Biochemist: The target is serine O-acetyltransferase from Pseudomonas, with the sequence: MKTRSLIKSDIIAVYSTISLKSLIKSFFNPSIHACVLTRLVRNKNKVFSAIIRNLLISKHSIDISSTAIIGPALRLPHPVGIVIGDNAVLHGNITIYQNSTIGSKNGYPEIGNNTIIYPNSVIVGPINVGEHCVIGAGSFLDKSLTANTVFHR

The starting minibinder is: MLFELFLDDDDDDDDDDEIEEMEKFLEKAIAEAEAEAAASGGGSSSKVPRVMSALAKKFGGHRRMIAAAPFVLWLLDDDDD

Computed backbone of the complex, before any changes:
Amino acid sequence: MKTRSLIKSDIIAVYSTISLKSLIKSFFNPSIHACVLTRLVRNKNKVFSAIIRNLLISKHSIDISSTAIIGPALRLPHPVGIVIGDNAVLHGNITIYQNSTIGSKNGYPEIGNNTIIYPNSVIVGPINVGEHCVIGAGSFLDKSLTANTVFHR
Amino acid sequence: MLFELFLDDDDDDDDDDEIEEMEKFLEKAIAEAEAEAAASGGGSSSKVPRVMSALAKKFGGHRRMIAAAPFVLWLLDDDDD
């Protein structure tokens, strides 16, 4: 998938459209800034990826692995304290709130479309989270979820 | 992205009037760049240099717009992503 198309999808997810006004607003929006860096971190050039990852950490306290695969329309309403580990697969229209960790531990998580991950959540291990799931704030998830599940603990 | 430090400073001005002003000036710069291309007969595929030149000539006092323009123009370009 092309980087510009992914960035446009992230802008549409916030502003509903691509226009001169929405692009100007996006330049000054820290949530979009974090999404842009997230799209740039996955690059063939390892030095470039390392620079972008360092920027994510220094500017947002966000640590996203360059091997993570993240589908279109990523939303980071509070772009702080997020960790996405190696080889994690996030499908489209995923919302991740602050201080949440998606960790690769003995395998990688796969997160289905339209899933919302509320603040301070931990998702780890080789699990599948179905589409349209809601992970409640402060949750620890290490087991797969079927679609349309509201999980909290 | 060596200039990202400017992005953090700009968040203090949550002013829809400023955004509309930036939009207005950038629209004018784009229109001027397109008019110059038509008059000269040039067929350059990239508008960024022309727009940045127009901004420098007539709108040079608008630092935040000038900082945002490359990002905005890159994403407006639909020429085969």
């Amino acid at each position: 998938m092309k980087t510009r198309s992914l960035i446009k999808s992230d802008i549409i997810a916030v502003y509903s459209t691509i226009s001169l006004k929405s692009l100007i607003k996006s330049f000054f929006n820290p949530s979009i800034h974090a999404c842009v860096l997230t799209r740039l971190v996955r690059n063939k050039n390892k030095v470039f990826s390392a620079i972008i990852r360092n920027l994510l950490i220094s500017k947002h306290s966000i640590d996203i692995s360059s091997t993570a695969i993240i589908g279109p329309a990523l939303r980071l309403p509070h772009p702080v304290g997020i960790v996405i580990g190696d080889n994690a697969v996030l499908h489209g229209n995923i919302t991740i709130y602050q201080n949440s960790t998606i960790g690769s531990k003995n395998g990688y998580p796969e997160i289905g479309n339209n899933t919302i991950i509320y603040p301070n959540s931990v998702i780890v291990g080789p699990i599948n989270v179905g589409e349209h799931c809601v992970i409640g704030a402060g949750s620890f998830l290490d087991k797969s979820l079927t679609a349309n599940t509201v999980f909290h603990r | 992205m060596l200039f990202e430090l400017f992005l953090d400073d700009d968040d203090d001005d949550d002013d829809d009037d400023e955004i509309e002003e930036m939009e207005k000036f950038l629209e004018k710069a784009i229109a001027e760049a397109e008019a110059e291309a038509a008059a000269s007969g040039g067929g350059s595929s990239s508008k960024v240099p022309r727009v940045m030149s127009a901004l420098a000539k007539k709108f040079g006092g608008h630092r935040r717009m000038i900082a945002a323009a490359p990002f905005v123009l890159w994403l407006l370009d639909d020429d085969d992503d």

Structural biologist: The structures and binding effects here are all computed predictions, not measurements.

Biochemist: Does W74D give the binder better affinity than the starting design has?

Structural biologist: No, far poorer predicted affinity. Trp74, in the binder's fourth helix, rests against the target's Arg4 and Ile7 and makes a backbone hydrogen bond to Arg4. With aspartate, no reliable bound arrangement emerges. A negative charge might suit arginine, but it probably cannot replace the ring's broad nonpolar surface.

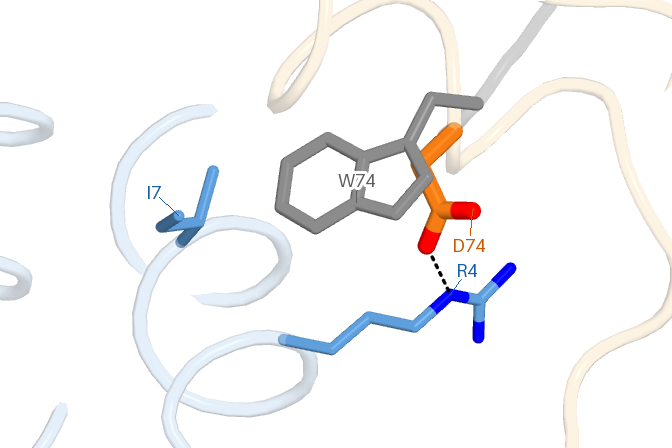
W74D near target Arg4 and Ile7, with the old side chain gray, the new one orange and target residues blue. Dashes in these pictures mark polar contacts in a single prediction; only those that persist from model to model count as bonds in the text.

Biochemist: Is the binder improved by V72A?

Structural biologist: It appears not; predicted binding worsens. Val72, in the same helix, touches the target's Leu23 and Ile24. The alanine mutant's placement is uncertain, but losing two methyl groups plausibly leaves a gap against this greasy patch.

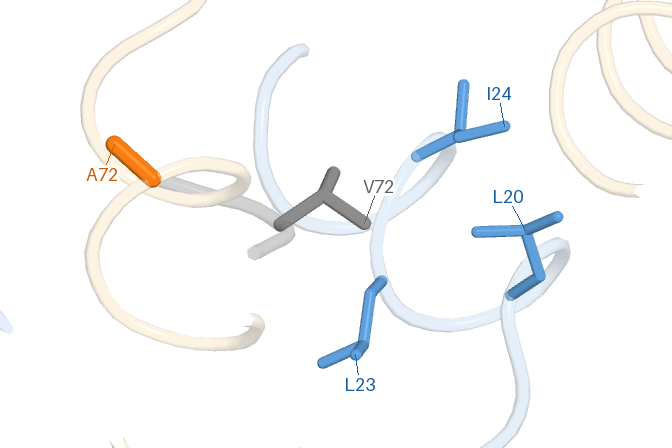
V72A laid onto the earlier design's pose, with target Leu20, Leu23 and Ile24.

Biochemist: Does A68Y make it a weaker binder?

Structural biologist: Yes, much weaker in the prediction. Ala68, also in the fourth helix, sits against the target's Phe27 and Phe28. With tyrosine, the binder finds no convincing fit, suggesting there is too little room for another ring.

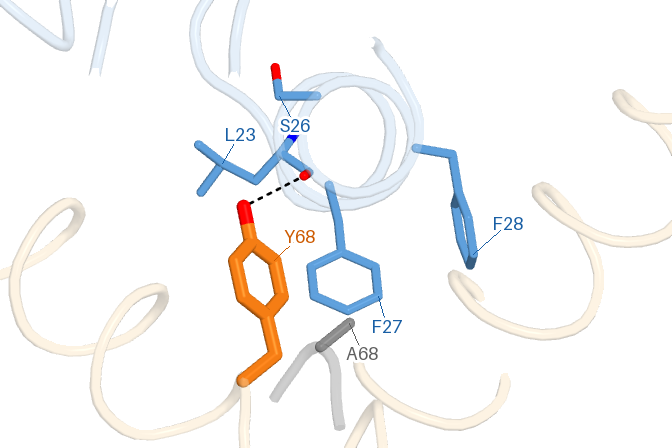
A68Y with target Leu23, Ser26, Phe27 and Phe28.

Biochemist: Does A68T, at the same position, weaken or strengthen binding?

Structural biologist: It is predicted to weaken it, though less than tyrosine does. Again the complex is uncertain. Even threonine's modest, branched side chain may crowd the target's two phenylalanines, and it suits a helix less well than alanine.

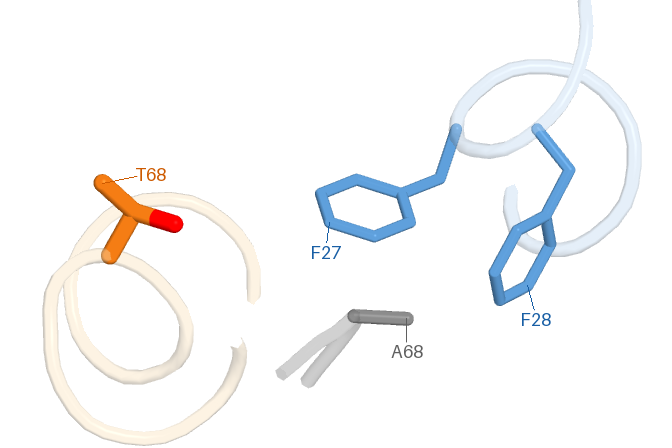
A68T laid onto the earlier design's pose, with target Phe27 and Phe28.

Biochemist: Is the M1V mutant worth pursuing?

Structural biologist: Not for binding, which is predicted to stay about the same. Neither methionine nor valine at the binder's N-terminus keeps a steady hold on the target. The starting design remains the current lead.

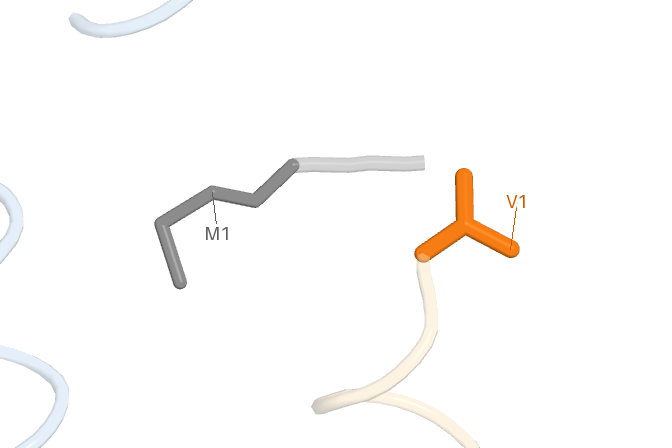
M1V, with the old binder laid onto the new pose and no target residue close enough to draw.

Biochemist: Does F71Y give better affinity than the current lead has?

Structural biologist: Yes, better predicted affinity. Phe71, in the fourth helix, lies against the target's Ser26 and Phe27. Tyrosine keeps both contacts and adds a hydrogen bond to Ser26. Its hydroxyl likely supplies a polar partner without sacrificing the ring's packing. This mutant becomes the current lead.

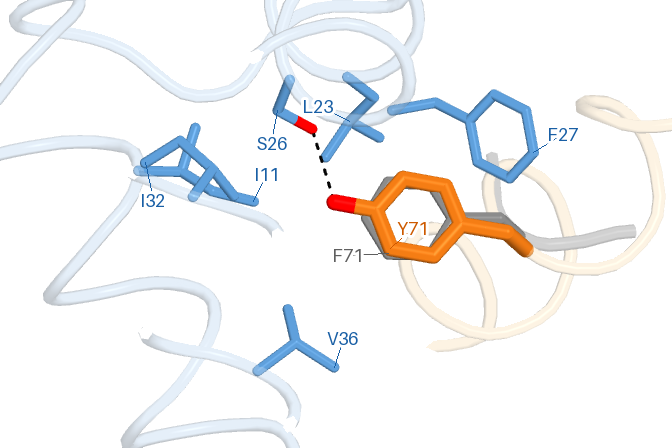
F71Y with target Ile11, Leu23, Ser26, Phe27, Ile32 and Val36.

Biochemist: Is that lead improved by Y71F together with L75S?

Structural biologist: It appears not; predicted binding worsens sharply, with no dependable complex. Restoring Phe71 removes the hydroxyl just gained. Leu75, one turn along, nestles against the target's Arg4, Ile7 and Leu23, with a backbone hydrogen bond to Lys8. Since the starting design docks with Phe71, I suspect small, polar serine does further damage by leaving Leu75's space unfilled.

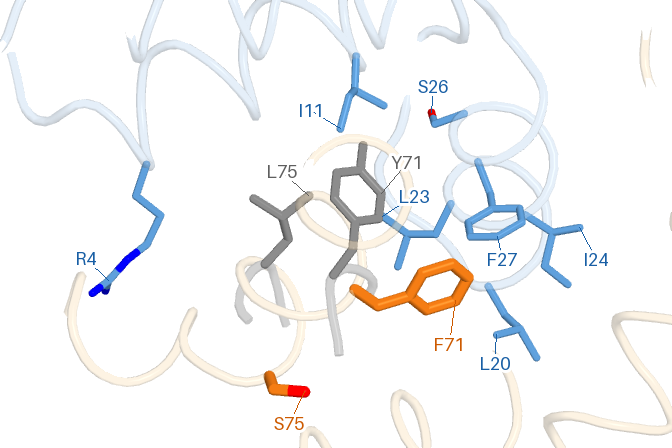
Y71F and L75S with target Arg4, Ile11, Leu20, Leu23, Ile24, Ser26 and Phe27.

Biochemist: Do I19W and D79Y together make it a weaker binder?

Structural biologist: Yes, far weaker as modelled, and its position on the target becomes unclear. Ile19, in the binder's second helix, meets the target's Lys21, Ile24 and Lys25, while Asp79, in the tail, has no steady partner. Tryptophan may be too bulky there, but the two changes cannot be separated.

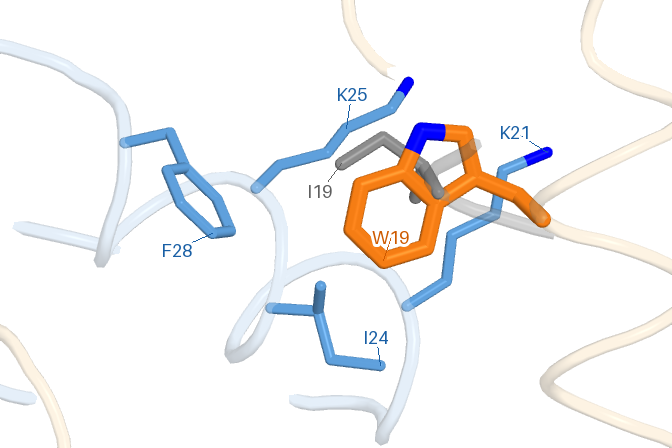
I19W laid onto the earlier design's pose, with target Lys21, Ile24, Lys25 and Phe28.

Biochemist: Does A67G weaken or strengthen binding?

Structural biologist: It greatly weakens predicted binding. Ala67, in the fourth helix, touches the target's Phe27, and the glycine mutant has no trustworthy placement. Glycine removes the methyl group and tends to loosen helices; either could matter.

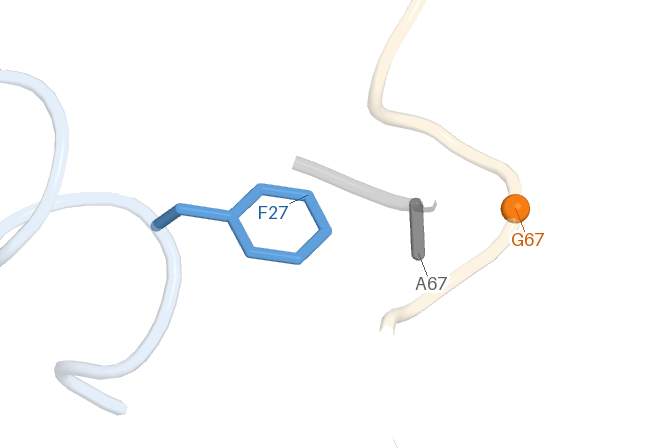
A67G laid onto the earlier design's pose, with target Phe27.

Biochemist: Is a mutant with Y71T and D78G worth pursuing?

Structural biologist: No, it is expected to bind far worse, and it settles nowhere reliably. Threonine lacks Tyr71's ring for the target's Phe27, and its hydroxyl may not reach Ser26. Glycine removes the charge behind the salt bridge from Asp78, in the binder's tail, to the target's Lys8. Either loss could contribute.

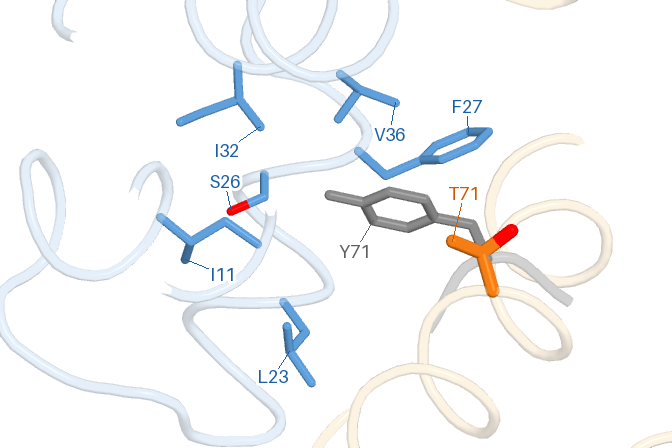
Y71T with target Ile11, Leu23, Ser26, Phe27, Ile32 and Val36.

Biochemist: Does L75E give better affinity than the current lead has?

Structural biologist: No, much poorer computed affinity, with no credible docking. The target's Arg4 and Lys8 are nearby, but Leu75 also covers its Ile7 and Leu23. Burying a carboxylate against those probably costs more than charge attraction repays. As with serine, the position seems to need a nonpolar side chain.

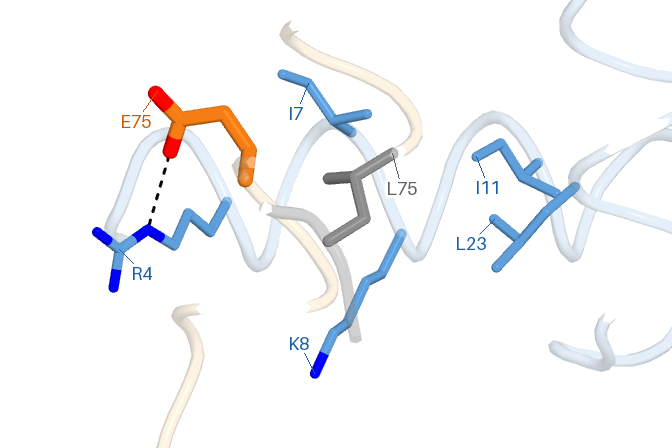
L75E with target Arg4, Ile7, Lys8, Ile11 and Leu23.

Biochemist: Is the binder improved by R63K plus D79A?

Structural biologist: It appears so; predicted binding strengthens. Position 63, in the fourth helix, has no lasting target contact as arginine or lysine. Asp79 has none either, and Ala79 only grazes the target's Arg4. These contacts don't explain the gain, and neither change can take the credit alone. Both carry forward in the current lead.

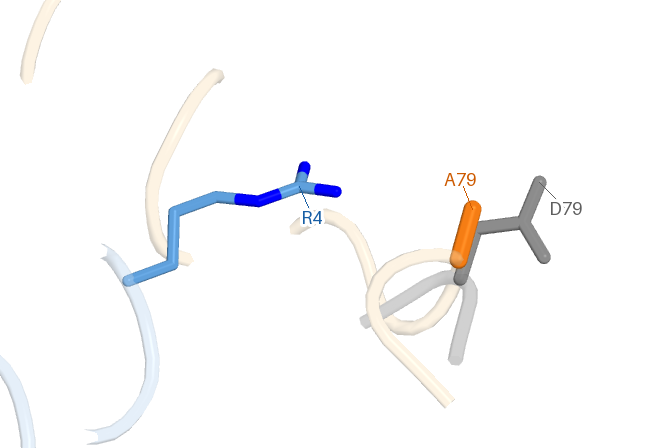
D79A with target Arg4.

Biochemist: Does L26F make it a weaker binder?

Structural biologist: Yes, weaker in the prediction. Leu26, in the second helix, leans on the target's Leu20. Phenylalanine keeps that contact and also reaches the target's Ile24, so touching more residues need not help. Perhaps the rigid ring fits less comfortably, but the contacts alone don't say.

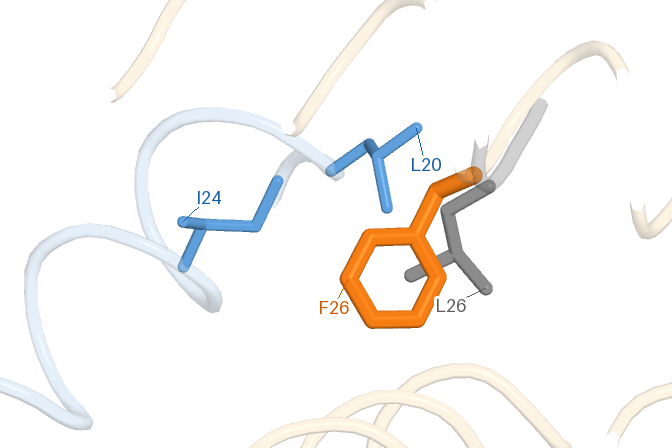
L26F with target Leu20 and Ile24.

Biochemist: Does Y71I weaken or strengthen binding?

Structural biologist: It weakens predicted binding drastically, leaving no well-defined complex. Isoleucine is hydrophobic, but offers neither Tyr71's flat face for the target's Phe27 nor its hydroxyl for Ser26. Since phenylalanine also supports docking, the aromatic shape looks important, with the hydrogen bond a bonus.

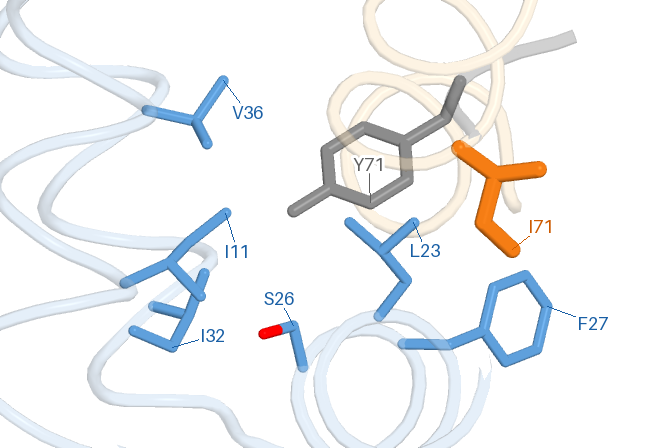
Y71I with target Ile11, Leu23, Ser26, Phe27, Ile32 and Val36.

Biochemist: Is a mutant with A67M and L75V worth pursuing?

Structural biologist: No, its modelled binding is far worse and its placement doubtful. Methionine may crowd the target's Phe27 where Ala67 fits. Valine is shorter than Leu75 and may fail to span the target's Arg4, Ile7 and Leu23. This pairing can't show which matters more.

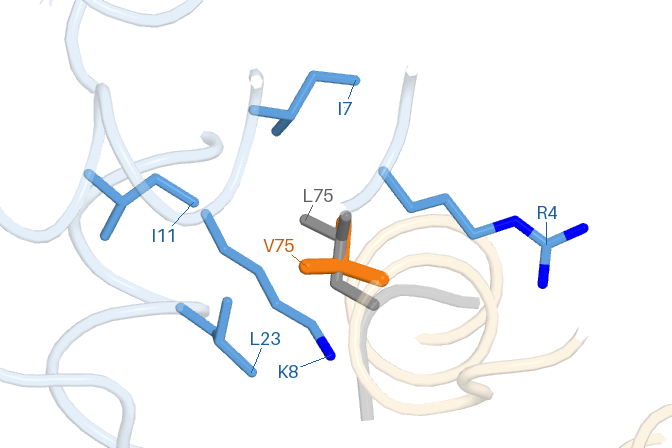
L75V with target Arg4, Ile7, Lys8, Ile11 and Leu23.

Biochemist: Does M65L give better affinity than the current lead has?

Structural biologist: Yes, better predicted affinity. Neither methionine nor leucine at this fourth-helix position steadily contacts the target, so the interface offers no explanation. Leucine might improve the binder's own packing, but that is conjecture. The change is kept.

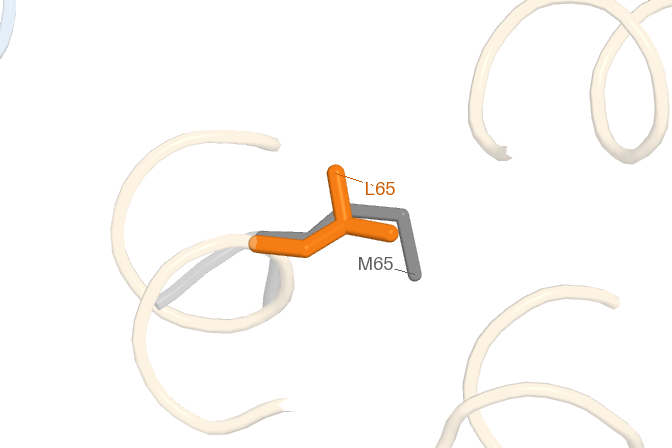
M65L, with no target residue close enough to draw.

Biochemist: Which design comes out best overall?

Structural biologist: That last mutant, carrying R63K, M65L, F71Y and D79A. It is predicted to bind far better than the starting design, with a confidently modelled interface. Its sequence is: MLFELFLDDDDDDDDDDEIEEMEKFLEKAIAEAEAEAAASGGGSSSKVPRVMSALAKKFGGHKRLIAAAPYVLWLLDDADD

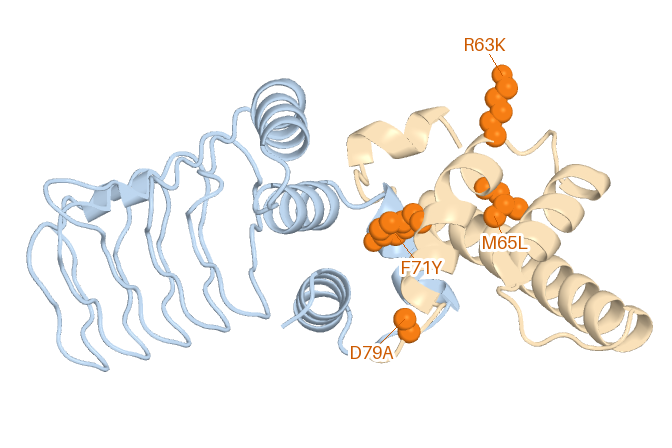
The whole final complex, with the target pale blue, the binder pale orange and side chains that differ from the start as orange spheres.

Biochemist: What does this target want from a binder?

Structural biologist: The predictions favor a close nonpolar fit to its helical surface, with charged partners around the edge. The binder's fourth helix needs small side chains at 67 and 68, with alanine the best tried, against the target's Phe27 and, for 68, Phe28. Position 71 wants an aromatic ring, preferably tyrosine for its hydrogen bond to the target's Ser26. The binder's Val72, Trp74 and Leu75 supply hydrophobic bulk across the target's Arg4, Ile7, Leu23 and Ile24.

In the second helix, leucine is favored over phenylalanine at 26, and Ile19 is worth keeping, though it is only changed in a pair. The binder's Glu20 and Asp78 form salt bridges to the target's Lys21 and Lys8, respectively, but their separate value is untested. Changes with little or no target contact can also help, for unclear reasons.

The predictions argue against acidic residues at 74 or 75, even with positive charges nearby. They also disfavor enlarging 68, glycine at 67, shrinking 72 and giving up the ring at 71.